# A nanobody against the helical face of profilin

The nanobody covered a surface formed mainly by the N-terminal and C-terminal helices of profilin, a small actin-binding protein. All structures and outcomes here were computed rather than measured, and real binding may differ.

Profilin: MAGWNAYIDNLMADGTCQDAAIVGYKDSPSVWAAVPGKTFVNITPAEVAVLVGKDRSSFFVNGLTLGGQKCSVIRDSLLQDGEFTMDLRTKSTGGAPTFNITVTMTAKTLVLLMGKEGVHGGMINKKCYEMASHLRRSQY

Starting nanobody: QVQLQESGGGLVQAGGSLRLSCAVSGIIASFDAVYWYRQAPGKQRELVAIITDEGSTNYADSAKGRFTISRDNTKNTVYLQMDNLKPEDTAVYYCNAKFFRLRYWGQGTQVTVSS

Computed backbone of the complex, before any changes:
């Protein structure tokens, strides 16, 4: 998946994000590219199944994990035609900072983006959505 | 890494034609847009033509009716067909590609039009 690293580099280029990944969600889910040594590189097939699964309500109550990082689901339109986005926020204990996450879905991939501390969720959503739109126009 | 390689430049007499190529490597999907620029000696680099990923094209006034930008997605290559060349078209021609938030430049190819 040598060519997918360019997409990670592009997502990370303006310095507003701390993590990014491209994840295949069909058949045998796997991470195709991610920022090394961060959270999303550790995303598991079970975590992918939760993201793309038919149950769209339980994770609002129970949260979910991404690479083992516990997250709250803020808004879910991941399976909604014309949107394909899901907004999350990392959970913390003891007053540690939290970070905004957007997941977007294309024909073949999930695109995930995590902002740095203080980066507004709307910015993360817009960036992730625009990358996913690019990929969808190229049939990915 | 993403790379752009121009080719097809050379020396041609006025009224002649050349076809420039910009070969793209290191990316899975297409660029958002590809641009041709040119820079004559002692002058600022100027836009010549644009093609978007949807196939829309736009041209500088100096190029309209003489130059045609096109794309072959099977070869991941963008072309600039230059017809009815004039001495004032003499310049180094550069391709530039926009991929989301980043821009990539080729090294340029020399076009020289003699009278």
């Amino acid at each position: 998946m040598a060519g997918w690293n360019a997409y990670i580099d592009n997502l990370m280029a303006d310095g507003t994000c701390q993590d990014a990944a491209i994840v295949g969600y069909k058949d045998s889910p796997s991470v195709w590219a991610a920022v090394p040594g961060k959270t999303f590189v550790n995303i598991t097939p079970a975590e992918v199944a939760v993201l793309v699964g038919k149950d769209r309500s339980s994770f609002f109550v129970n949260g979910l994990t991404l690479g083992g990082q516990k997250c709250s689901v803020i808004r879910d339109s991941l399976l909604q035609d014309g949107e394909f986005t899901m907004d999350l926020r990392t959970k913390s204990t003891g007053g540690a900072p939290t970070f905004n996450i957007t997941v977007t879905m294309t024909a073949k991939t999930l695109v995930l983006l995590m902002g740095k501390e203080g980066v507004h969720g709307g910015m993360i959503n817009k960036k992730c959505y625009e990358m996913a739109s690019h990929l969808r126009r190229s049939q990915y | 890494q993403v790379q752009l390689q121009e080719s097809g430049g050379g020396l041609v007499q006025a009224g002649g034609s050349l076809r420039l190529s910009c070969a793209v490597s290191g990316i899975i999907a297409s660029f958002d847009a590809v641009y041709w620029y040119r820079q004559a000696p002692g002058k600022q680099r100027e836009l010549v033509a644009i093609i978007t990923d949807e196939g829309s094209t736009n041209y500088a006034d100096s190029a309209k009716g003489r130059f045609t930008i096109s794309r072959d997605n099977t070869k991941n290559t963008v072309y600039l067909q230059m017809d009815n060349l004039k001495p004032e078209d003499t310049a180094v021609y550069y391709c530039n590609a926009k991929f989301f938030r980043l821009r990539y430049w080729g090294q340029g190819t020399q076009v020289t039009v003699s009278s």

Numbering is sequential along each chain, not by an antibody scheme. Initially, CDR1 lay against target Y7 and H134, CDR2 reached target R137, and CDR3 gathered around target N10.

## 1. A29K

With A29K, recognition of profilin was predicted to deteriorate. This CDR1 alanine had rested against target H134 and hydrogen-bonded through its backbone to target Y7. Lysine may have been too long for that space, although the mutant could not be placed reliably.

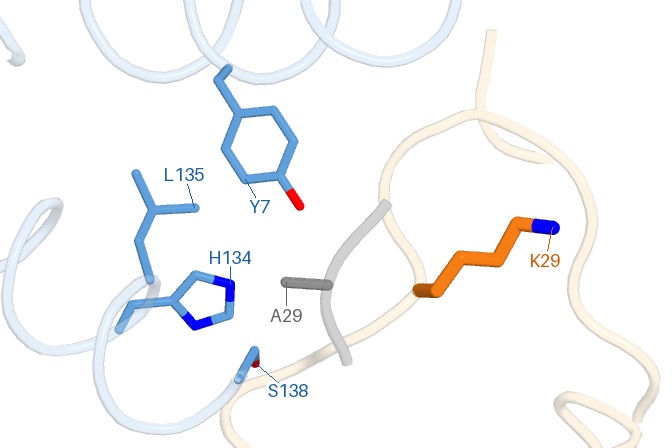
A29K overlaid on the earlier pose, with the old side chain gray, the new one orange and target Y7, H134, L135 and S138 blue. Throughout, dashed lines are the polar contacts of just the one model drawn; a bond that most other predictions lack is treated as absent in the text.

## 2. I28R and S30N

The computed verdict on I28R with S30N was neutral for binding. In CDR1, I28 had covered target G3, W4, Y7 and Y140, while the S30 backbone bonded to target H134. The mutant's position was uncertain, leaving the tolerance unexplained, and the starting design stayed.

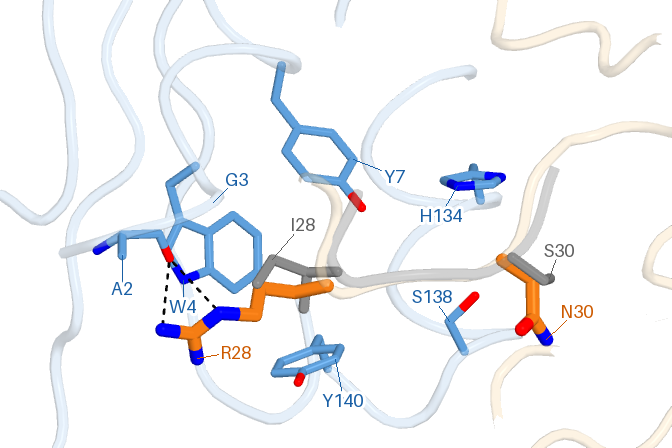
I28R and S30N with target W4, Y7, H134 and Y140.

## 3. F99P and F100L

The F99P, F100L mutant was expected to bind more weakly than the starting design. In CDR3, F99 had contacted target A6, Y7, N10 and H134, and F100 target N10, K127, E130 and M131. No dependable pose emerged, but lost packing or a proline-distorted loop could have been responsible.

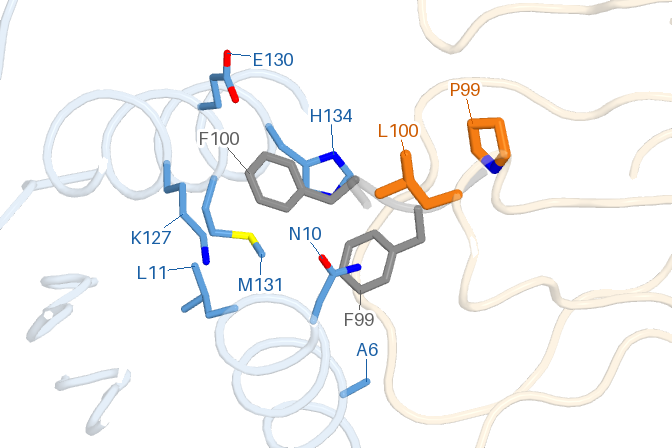
F99P and F100L overlaid on the earlier pose, with target N10, M131 and H134.

## 4. F31Y and F99Y

For F31Y with F99Y, the predicted binding outlook was negative. CDR1's F31 had only grazed target H134, whereas F99 lay against both helices. The added hydroxyls may have been awkward to bury, but without a trustworthy pose neither could be singled out.

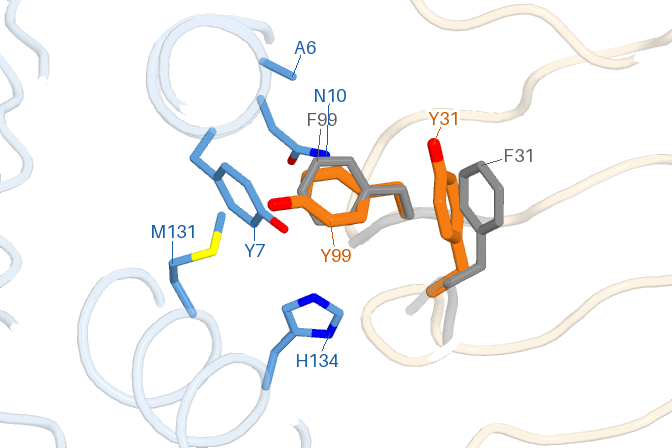
F31Y and F99Y overlaid on the earlier pose, with target Y7, N10 and H134.

## 5. F100E and R101H

The binder with F100E and R101H was modelled as binding less avidly than the starting design. CDR3's R101 had formed a backbone hydrogen bond to target N10 and a salt bridge to target D14. The new arrangement was unresolved, though replacing the F100 ring with an acid near target E130 plausibly cost packing and added repulsion.

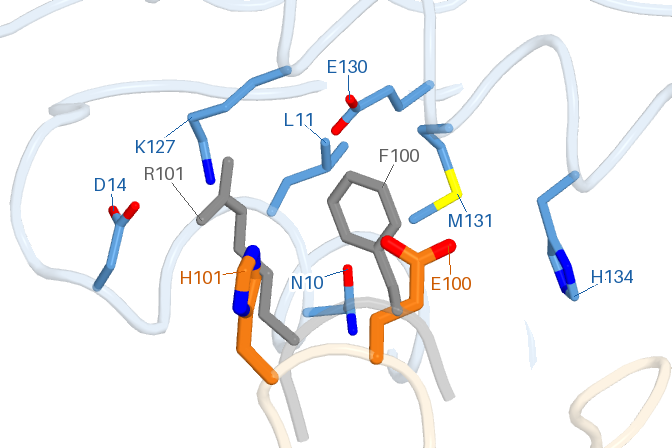
F100E and R101H with target N10, D14, K127 and E130.

## 6. I27V

With I27V, recognition was predicted to continue essentially unaltered. This CDR1 isoleucine had leaned on target Y7. Its extra carbon seemed dispensable, although valine's contacts could not be established, and the replacement was not kept.

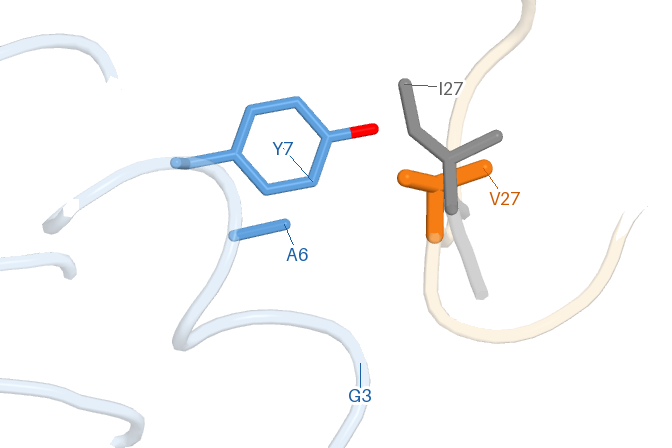
I27V with target G3, A6 and Y7.

## 7. D32I, E54D and R101V

Together, D32I, E54D and R101V were computed to stabilize binding, giving a new best design so far. In CDR1, I32 gave up the aspartate's hydrogen bond to target H134 and salt bridge to target R137. CDR2's position 54 had no lasting contact before or after. V101 lost the bridge to target D14 but kept the backbone bond to target N10 and nestled against that residue.

Binder Y104 also gained a hydrogen bond to target N10, while A29 and F99 lost their backbone bonds and I28 left target Y140. Removing arginine's positive charge from beside target K127 may have helped, but no replacement was tested alone.

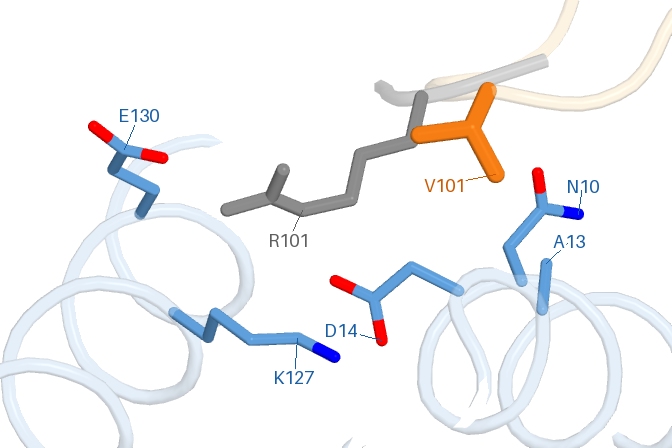
R101V with target N10, D14 and K127.

## 8. F31P and I32D

The F31P, I32D mutant was expected to bind more tightly than the best design so far, and was carried forward. By then F31 lay against target Y7, S138 and Y140; proline made no persistent contact. The restored D32 recovered its bonds to target H134 and R137, I28 gained packing against target Y7 and Y140, and A29 regained its backbone bond to target Y7. Proline may have shaped CDR1 favorably, though its effect could not be separated from the aspartate's.

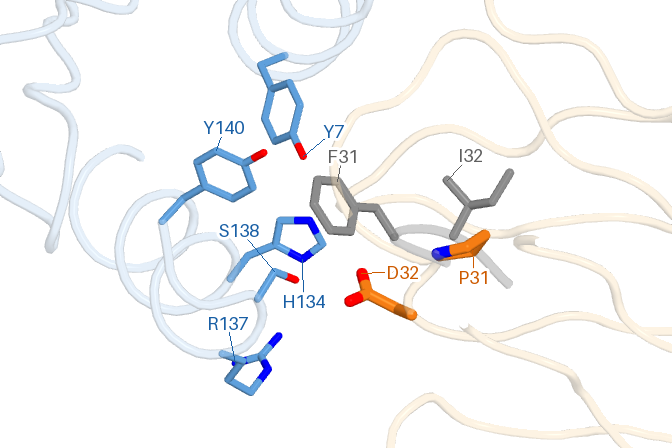
F31P and I32D with target Y7, H134, R137 and Y140.

## 9. I28V

The predicted outlook for I28V was neutral. Valine reached the same target residues, G3, W4, Y7 and Y140, suggesting that a smaller branched hydrophobe sufficed. Binder F99 lost its packing against target A6, Y7 and N10 at no evident cost. Isoleucine stayed.

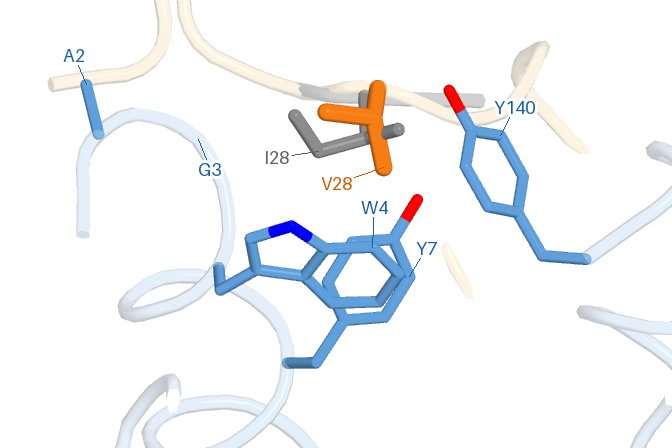
I28V with target G3, W4, Y7 and Y140.

## 10. S30D

The binder with S30D was modelled as binding about as avidly as the best design so far, and was set aside. Serine and aspartate both merely brushed target H134 and S138, so the new charge probably had little to act on.

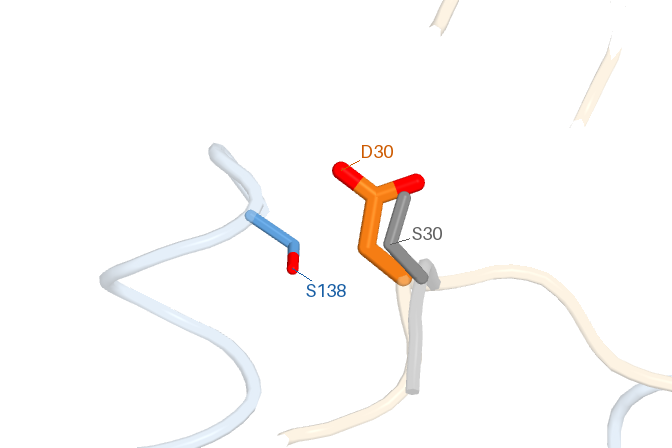
S30D with target S138.

## 11. D32I and F99A

With D32I and F99A, recognition was predicted to improve, and both were kept. I32 exchanged polar bonds to target H134 and R137 for packing against that histidine. A99 surrendered the ring's contacts with both helices but made a backbone hydrogen bond to target H134.

New hydrogen bonds also joined the I28 backbone to target Y7, D53 to target H134, and the F100 backbone to target N10. Removing the bulky ring may have let the loops settle closer, although the gain belonged to the pair.

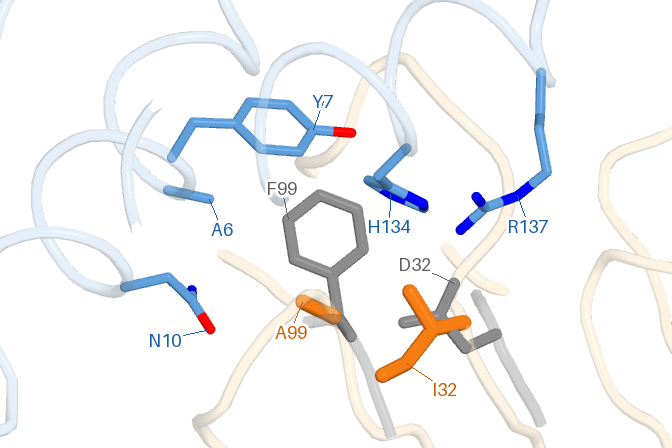
D32I and F99A with target Y7, N10, H134 and R137.

## 12. F100H and L102M

The computed verdict on F100H with L102M was strongly destabilizing for binding. In CDR3, F100 had pressed against target N10, E130 and M131, and L102 against target D9, N10 and A13, with both backbones bonded to that asparagine. The mutant found no convincing pose. A smaller, more polar histidine may have suited the methionine's surroundings poorly, and flexible M102 may have added to the loss.

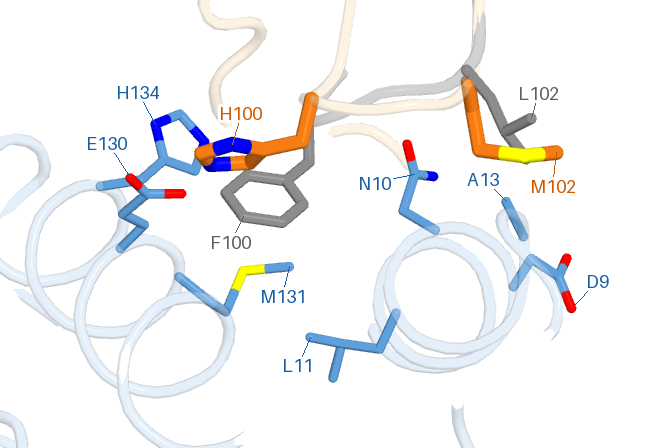
F100H and L102M overlaid on the earlier pose, with target N10, A13, E130 and M131.

## 13. S30P

The S30P mutant was expected to bind more tightly, and became the best design so far. In its parent, the S30 backbone had hydrogen-bonded to target H134. Proline only skimmed target H134 and S138, and A99 lost its bond to that histidine too. The contacts therefore did not explain the gain; perhaps proline stiffened CDR1 in a useful conformation.

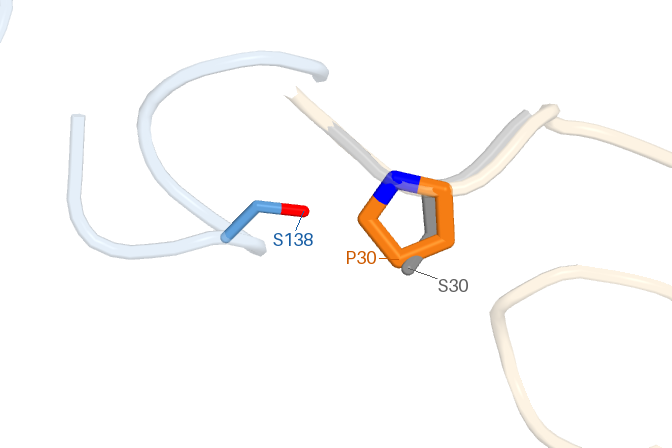
S30P with target S138.

## 14. I27Q, I28V and D53Y

For I27Q, I28V and D53Y together, the predicted outlook was strongly negative. Q27 lay against target Y7, and V28 preserved the isoleucine's contacts. In CDR2, Y53 rested on target R137 in place of the aspartate's salt bridge, while target H134 lost contact with binder I32 and gained it with F100. Since I28V alone had been neutral earlier, the lost charge pair seemed the likeliest cause, though Q27 could not be excluded.

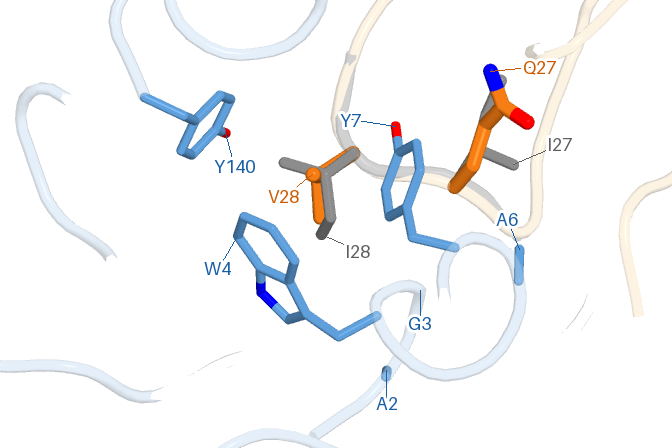
I27Q and I28V with target G3, W4, Y7 and Y140.

## 15. I27L

The binder with I27L was modelled as binding about as avidly as the best design so far, and was not retained. Isoleucine had lightly touched target G3, A6 and Y7, whereas leucine sat against the tyrosine. Either hydrophobe appeared adequate there.

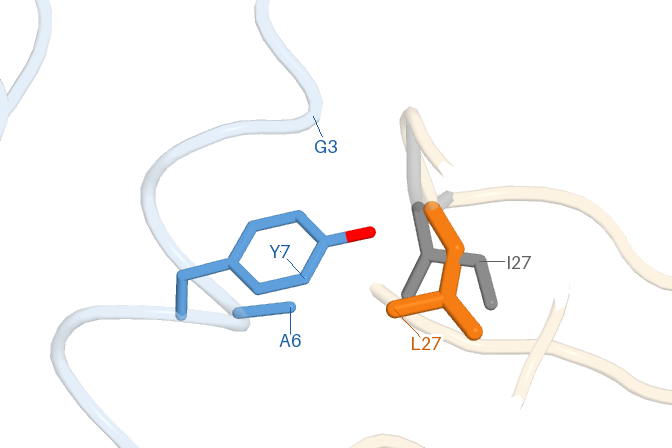
I27L with target G3, A6 and Y7.

## What profilin wanted from a binder

The best design overall was mutant 13, predicted to bind far better than the start. It carried S30P, F31P, D32I, E54D, F99A and R101V.

Final nanobody: QVQLQESGGGLVQAGGSLRLSCAVSGIIAPPIAVYWYRQAPGKQRELVAIITDDGSTNYADSAKGRFTISRDNTKNTVYLQMDNLKPEDTAVYYCNAKAFVLRYWGQGTQVTVSS

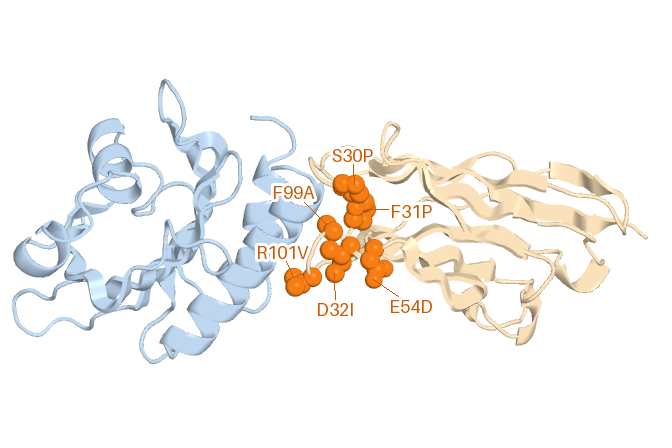
The final complex, with profilin pale blue, the nanobody pale orange and side chains that differ from the start as orange spheres.

The predictions favored hydrophobic packing around backbone hydrogen bonds. In the confidently modelled final interface, the backbones of binder I28 and A29 held target Y7, while those of F100, V101 and L102, helped by Y104, held target N10.

On the binder, the preferred side chains were a branched hydrophobe at 28, alanine at 29, aspartate at 53 facing target R137, phenylalanine at 100 and leucine at 102. Proline was favored at 30, while P31, A99 and V101 succeeded in combination with other replacements. Position 32 appeared in improved designs as either isoleucine or aspartate, and 27 tolerated similar aliphatic residues.

The predictions argued against lysine at 29 and, less certainly because other replacements came along, against proline or tyrosine at 99, replacing F100, or giving up the acid at 53.